Designing a minibinder against a DUF4440 domain-containing protein

The target was a DUF4440 domain-containing protein.

Target sequence: METDNDKLQVLEVTRQLTLLLMIYKNVVEMNKILDPSFTLTHITGYVQSKEEWFSDIESERMKYYSCTEIKASVKIDGDKAIFVGQNLLDAQIWGTRNNWRLQQTMHLEKRNGKWIILKSVATTF

Starting binder, a 79-residue minibinder: SSDDARMFARRIVFLAHVLLNADHMSESEVRSIRNSLVRIVREARRDGGSVVEDVIDAARENPPEVARLLARAARRERR

Computed backbone of the complex, before any changes:
Amino acid sequence: METDNDKLQVLEVTRQLTLLLMIYKNVVEMNKILDPSFTLTHITGYVQSKEEWFSDIESERMKYYSCTEIKASVKIDGDKAIFVGQNLLDAQIWGTRNNWRLQQTMHLEKRNGKWIILKSVATTF
Amino acid sequence: SSDDARMFARRIVFLAHVLLNADHMSESEVRSIRNSLVRIVREARRDGGSVVEDVIDAARENPPEVARLLARAARRERR
């Protein structure tokens, strides 16, 4: 079914970001699935631009070692989607390494048959 | 405030928010995060007393407990 295929595609792209590209610091491939104006909102409410986030990744001010997915859900509404993932993220975030419990809410839009991530909002769980 | 103060504030505010939402963290994880917070405040103080004040001022845009945690950490590093 079309909606079931869309859910699988959304899961695939969000998992590609969190389980592969972030861990391998592949900002080039990350840029292909993130909107030009993508933002990451941290648990503090700080809204980080895509360019600043990529800079933090390349400088290892943010370094991702592994990600364990606890829960994932997707809601599809036409060409829009909301992904919610709860993860245990082994990462160094601005100088401190821990196994962080983070919920990431991602908003996506389907463009030319591909799901593009518009923003990600982090909260704790 | 300086770019250094903004960098310290970002790091410190992040750790403070983690501590305020630490319901599911172990005691050793909480202790490690608190120790990290104290070290960062100490590092900011070595760069100058005004940096510590700028960090606390920057934290006022967050929940009041963040500013109080930072102020307590700054006092602990005084001897």
């Amino acid at each position: 079914m079309e909606t079931d295929n869309d859910k699988l595609q959304v899961l695939e792209v969000t998992r590609q970001l969190t389980l592969l590209l972030m861990i391998y610091k592949n900002v080039v491939e990350m840029n292909k699935i993130l909107d030009p104006s993508f933002t990451l909102t941290h648990i503090t409410g700080y809204v980080q631009s895509k360019e600043e986030w990529f800079s933090d990744i390349e400088s290892e001010r943010m370094k991702y070692y592994s990600c364990t997915e606890i829960k994932a859900s997707v809601k599809i509404d036409g060409d829009k989607a909301i992904f919610v993932g709860q993860n245990l993220l082994d990462a160094q975030i601005w100088g401190t390494r821990n196994n962080w419990r983070l919920q990431q809410t991602m908003h996506l839009e389907k463009r030319n048959g591909k799901w593009i991530i518009l923003k990600s909002v982090a909260t704790t769980f | 405030s300086s770019d250094d103060a903004r960098m310290f504030a970002r790091r410190i505010v992040f750790l403070a928010h983690v501590l305020l939402n630490a319901d599911h963290m172990s005691e050793s994880e909480v202790r490690s995060i608190r120790n990290s917070l104290v070290r960062i405040v100490r590092e900011a103080r070595r760069d100058g007393g005004s940096v510590v004040e700028d960090v606390i001022d920057a934290a006022r845009e967050n929940p009041p407990e963040v500013a109080r945690l930072l102020a307590r950490a700054a006092r602990r590093e005084r001897r």

All structures and binding outcomes described here were predicted by computer, and none was measured.

1. In the starting binder, M25Y boosted predicted binding. Binder M25, in the loop after the first helix, had only grazed target N98. The tyrosine lay against target R101 and hydrogen-bonded to its backbone, so the gain probably came from giving a loose loop position both a flat packing surface and a polar anchor. This variant became the current lead.

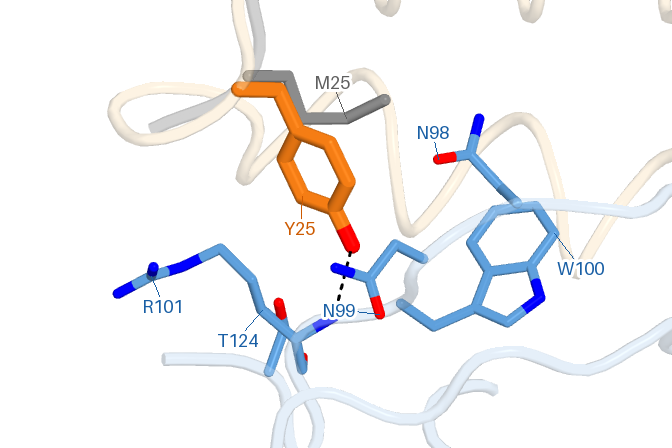
M25Y near target N98, W100 and R101, with the old side chain gray, the new one orange and target residues blue. In every panel, a dashed line is a polar contact in that particular model; a bond that most other predictions lack is treated as absent in the text.

2. Grafting R10Y and H24Y onto the current lead greatly loosened its predicted grip. Binder R10, on the first helix, had formed a salt bridge with target E52, hydrogen-bonded to Y46 and rested against Y46 and W94, while the binder's loop residue H24 had touched target R101. The variant could not be placed reliably on the target. Tyrosine cannot supply arginine's charge, but either replacement could have contributed.

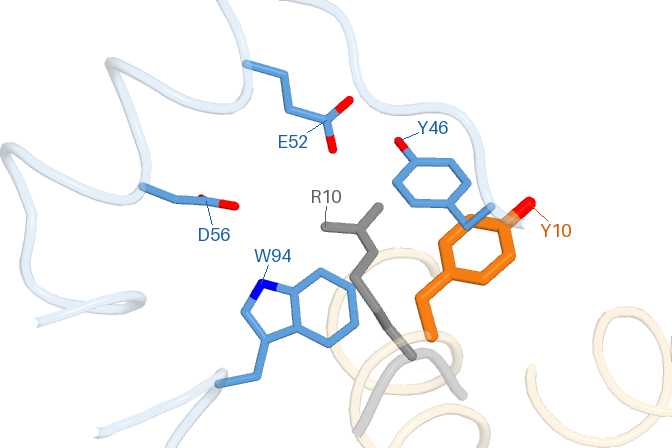
R10Y with target Y46, E52 and W94.

3. The variant pairing R10Y with I33V was predicted to underperform the current lead badly. Again no trustworthy binding arrangement emerged. Binder I33, on the second helix, had leaned on target W100, and valine is a carbon shorter, but the recurrence of R10Y put suspicion on the arginine's loss.

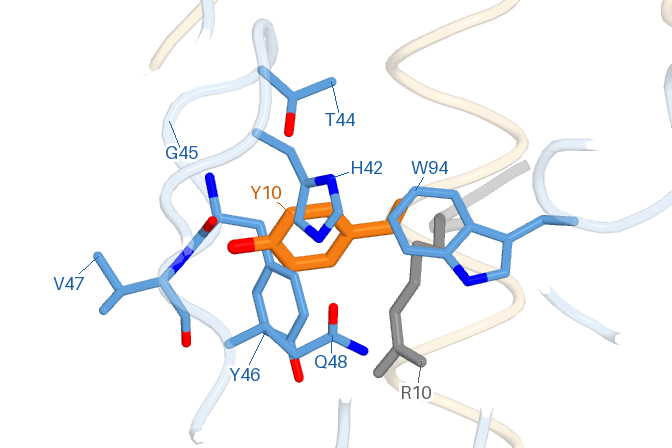
R10Y, laid onto the earlier design's pose, with target T44, Y46 and W94.

4. The R10S variant was expected to bind far less strongly than the current lead. This replacement alone left the binder without a credible placement. Since serine is small, crowding was an unlikely cause. More plausibly, the site needed arginine's long reach along target Y46 and W94 and its positive charge beside E52.

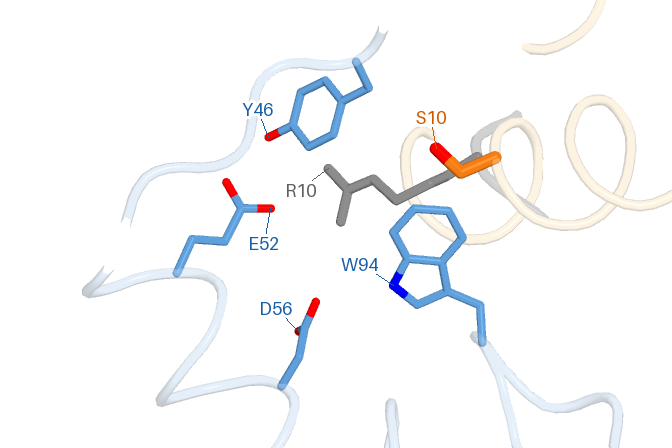
R10S with target Y46, E52 and W94.

5. With L15H and H17L, both on the first helix, predicted binding worsened. Binder H15 kept the leucine's contact with target T96 and added a hydrogen bond to it, while L17 touched target I43 and T44 as the histidine had. Binder Y25 and S36 also picked up target W100 and T96, respectively. These contacts did not explain the decline, and the blame could not be assigned to either replacement.

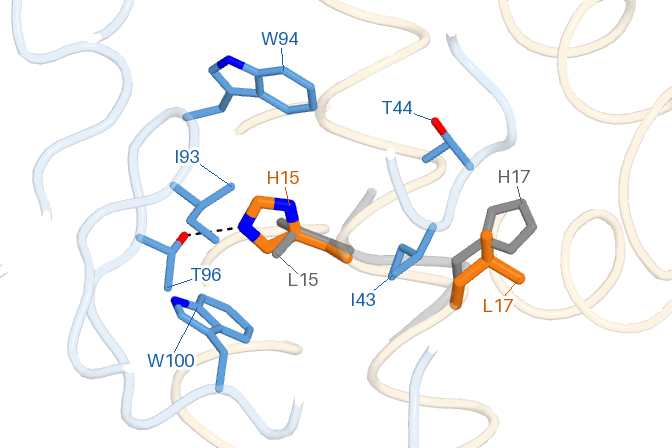
L15H and H17L with target I43, T44 and T96.

6. Given F14Y and I33V, the model expected sharply diminished binding. It found no convincing way to dock the variant. Binder F14, on the first helix, had nestled among target I43, I93, W94 and W100, a hydrophobic pocket where a hydroxyl might be hard to accommodate. The simultaneous trimming of I33 beside target W100 left the cause uncertain.

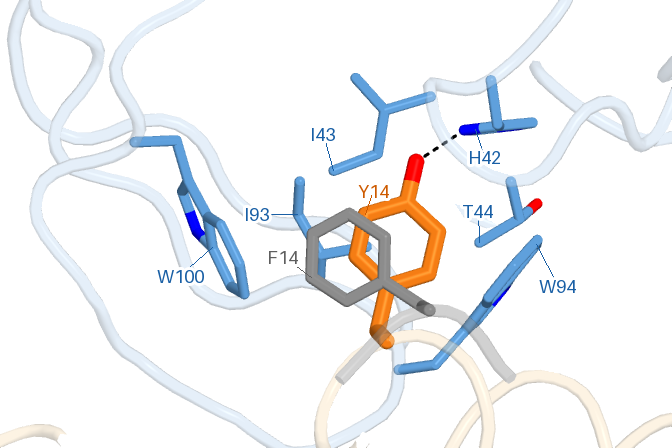
F14Y with target I43, I93, W94 and W100.

7. In the current lead, R10E with L15A severely reduced predicted binding. The complex was too uncertain to yield contacts. Glutamate would put a negative charge where binder R10 had paired with target E52, and alanine would offer target T96 less surface than leucine had. Judging from R10S, losing the arginine was probably sufficient.

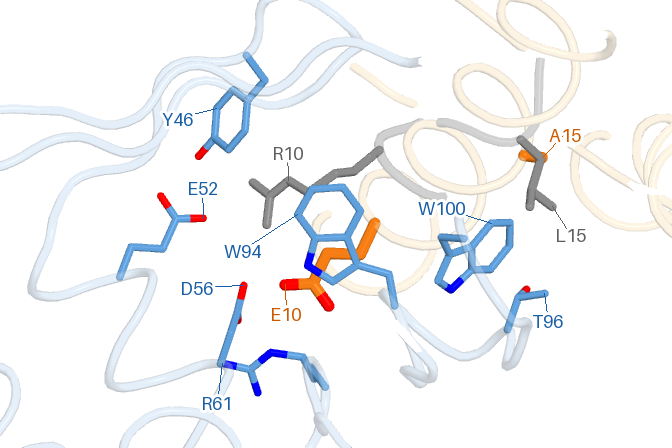
R10E and L15A, laid onto the earlier design's pose, with target Y46, E52, W94 and T96.

8. Introducing F14I and H24F left the modelled grip much weaker. No dependable pose was found. Isoleucine is hydrophobic, but it is branched and lacks the broad ring that binder F14 had set among the target's isoleucines and tryptophans. The loss of H24 beside target R101 may also have mattered.

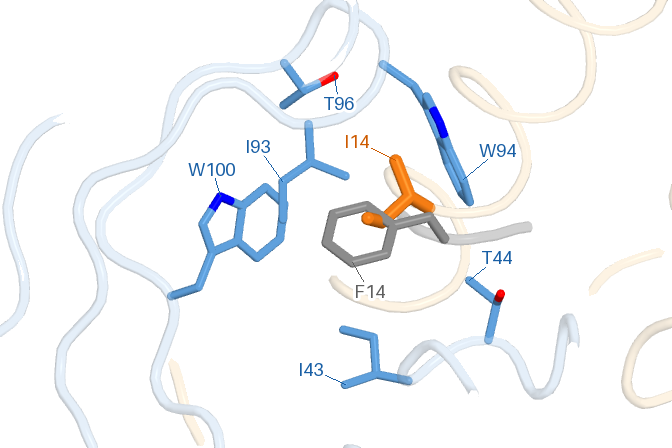
F14I with target I43, I93, W94 and W100.

9. The R11E variant roughly matched the current lead in predicted binding. Binder R11, on the first helix, had touched target W94 and hydrogen-bonded to its backbone. Glutamate lay along W94 and G95 and bonded to target T96 instead. Trading one hydrogen bond for another apparently made the charge reversal tolerable, in contrast to the position next door. R11 was retained.

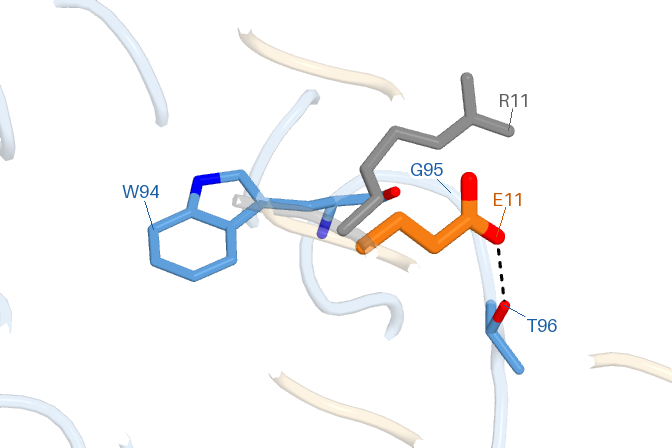
R11E with target W94, G95 and T96.

10. The H17K variant was predicted to bind more strongly than the current lead. Lysine touched the same target residues as histidine, I43 and T44, so the contacts gave no clear reason. Its flexible carbon chain may have suited that loop while keeping a charged tip in water, something the leucine tried earlier could not offer. H17K joined M25Y in the current lead.

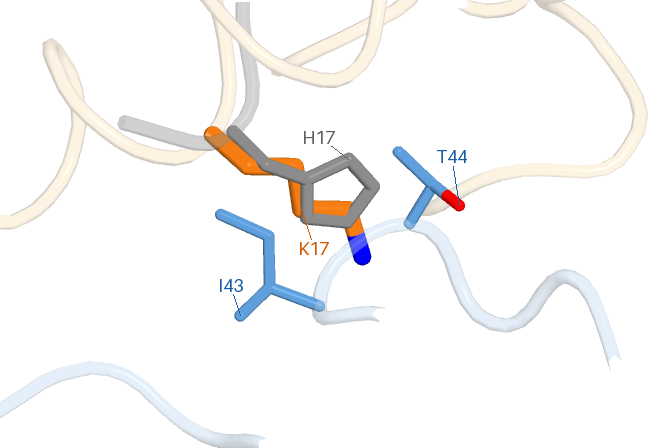
H17K with target I43 and T44.

11. Modelled binding with N21D worsened. This binder loop residue kept its contact with target T124 and gained a hydrogen bond to it, but binder K17 lost touch with target T44. Bringing a charge into the interface may have cost more in shed water than the new bond repaid. N21 stayed.

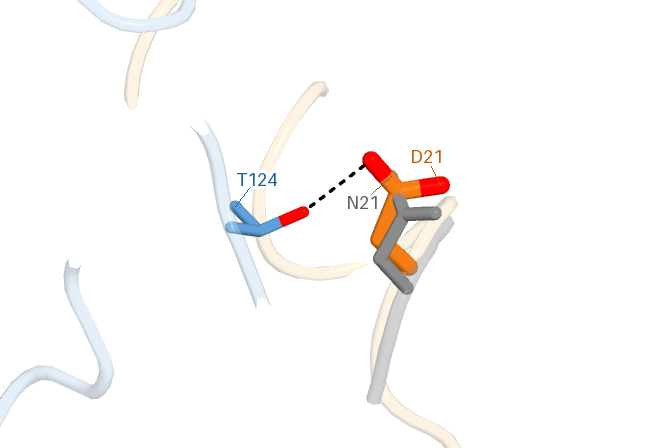
N21D with target T124.

12. With F14M, the model expected a steep fall in binding. Binder F14 had contacted target I43, T44, I93, W94 and W100, and replacing it alone was enough to leave the pose unresolved. Methionine is hydrophobic but flexible. Together with the tyrosine and isoleucine variants, this suggested that the pocket preferred a rigid, flat ring with no polar tip.

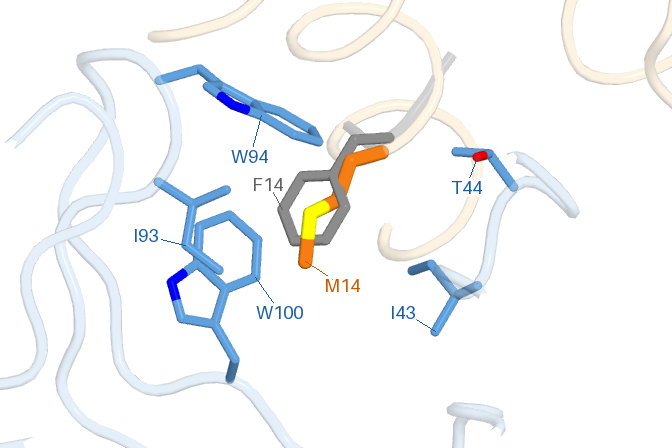
F14M with target I43, T44, I93, W94 and W100.

13. In this binder, A9L with E29Q strengthened predicted binding. On the second helix, binder E29 had only brushed target N98 and N99, whereas Q29 hydrogen-bonded to N98, although binder I33 lost its contact with N98. A neutral amide can both donate and accept hydrogen bonds, which plausibly suited the asparagine. Position 9, on the first helix, made no lasting target contact before or after, yet an indirect contribution could not be excluded. Both replacements entered the current lead.

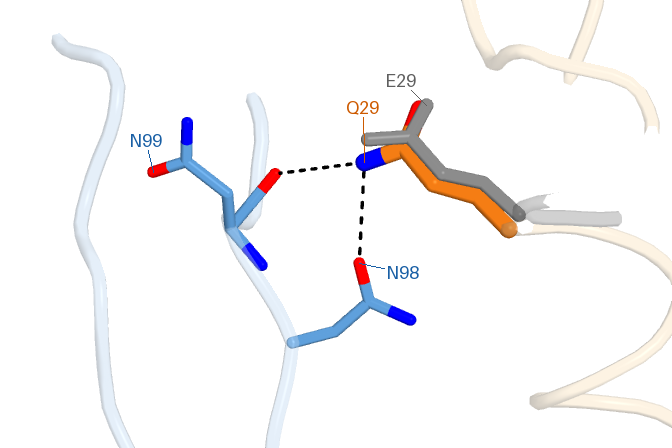
E29Q with target N98 and N99.

14. Adding V13L and E77D to the current lead tightened its predicted grip. Binder L13, on the first helix, met target T44 as valine had, while position 77, on the fourth helix, had no persistent target contact in either form. Binder Q29 settled against target N98, and K17 lost target T44. Leucine's longer reach or greater preference for helices may have helped, but the two replacements were not tested separately. Both were carried forward.

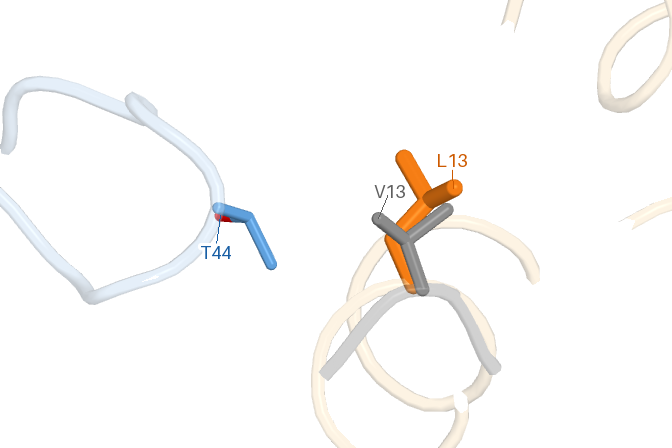
V13L with target T44.

15. The variant carrying V18I and Y25F fell far short of the current lead in the predictions. On the first helix, binder I18 kept valine's contact with target W100 and added I43. F25 stayed against target W100 and R101 and reached T124, but lacked the tyrosine's hydrogen bond to the R101 backbone. Binder H24 rearranged to hydrogen-bond with R101 and T124, while L13 lost target T44 and N21 lost T124. The missing hydroxyl, the extra bulk at position 18, or both may have disturbed the fit.

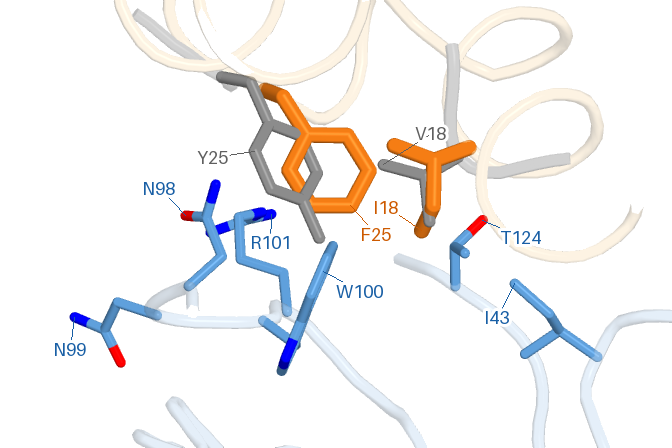
V18I and Y25F with target I43, W100, R101 and T124.

16. The variant with F14Y and Q29L was expected to bind far more weakly than the current lead. Its position on the target could not be established. It again put a hydroxyl into the hydrophobic pocket, and leucine could not reproduce the hydrogen bonds from binder Q29 to target N98 and the N99 backbone. Either change could have been responsible.

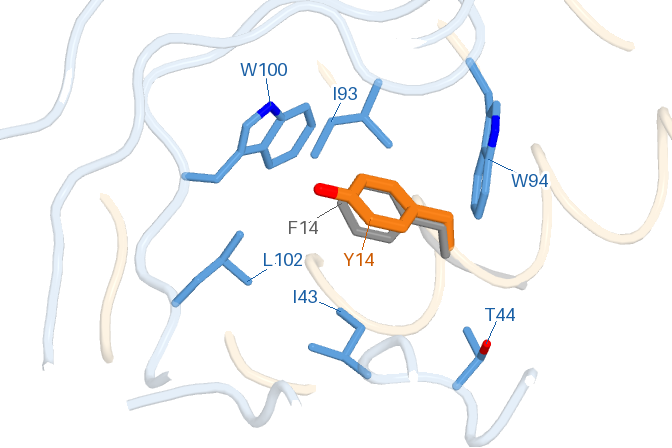
F14Y, laid onto the earlier design's pose, with target I43, I93, W94 and W100.

17. With V18I and Y25L, computed binding deteriorated greatly. Binder I18 again touched target I43 and W100, but L25 held none of the tyrosine's contacts with W100 and R101. The binder shifted, N21 left target T124, and Q29 lost its packing against target N98 and its bond to the N99 backbone. This fitted an anchoring role for Y25, although both variants that removed it also carried V18I.

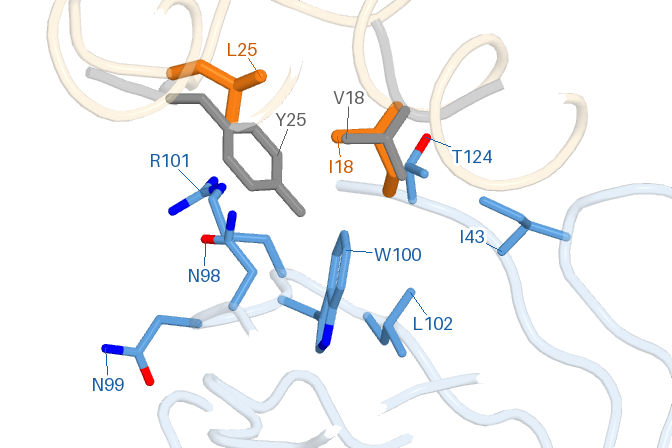
V18I and Y25L with target I43, W100, R101 and T124.

The best design was variant 14, carrying A9L, V13L, H17K, M25Y, E29Q and E77D. It had a confidently modelled interface and was predicted to bind far better than the starting binder.

Final sequence: SSDDARMFLRRILFLAKVLLNADHYSESQVRSIRNSLVRIVREARRDGGSVVEDVIDAARENPPEVARLLARAARRDRR

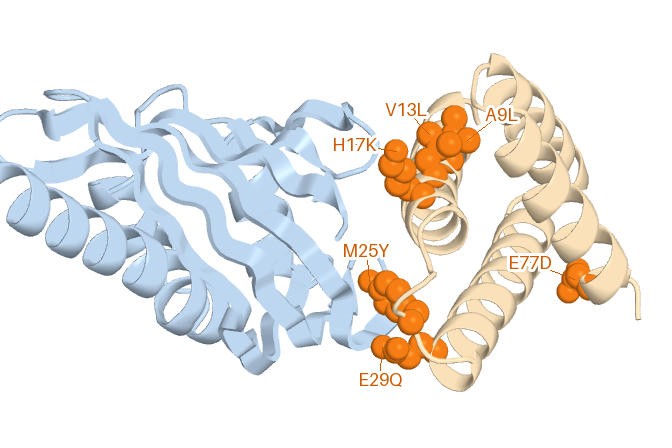
The final complex, with the target pale blue, the binder pale orange and side chains that differ from the start as orange spheres.

For this target, the predictions favored two anchors on the binder's first helix: arginine at 10, paired with target E52 and lying along Y46 and W94, and phenylalanine at 14, among target I43, I93, W94 and W100. Every variant that replaced either fared far worse. They also favored tyrosine at binder position 25, against target W100 and bonded to the R101 backbone, and lysine at 17, beside target I43. With less certainty, since each arrived with a second replacement, they favored glutamine at 29, for target N98 and N99, and leucine at 13, for T44. Binder L15, V18 and I33 supplied hydrophobic cover for target W100, while position 11 tolerated either arginine or glutamate.

Beyond changes to the anchors, the predictions argued against aspartate at binder position 21, L15H combined with H17L, and V18I combined with loss of Y25. An added hydrogen bond did not by itself promise better predicted binding.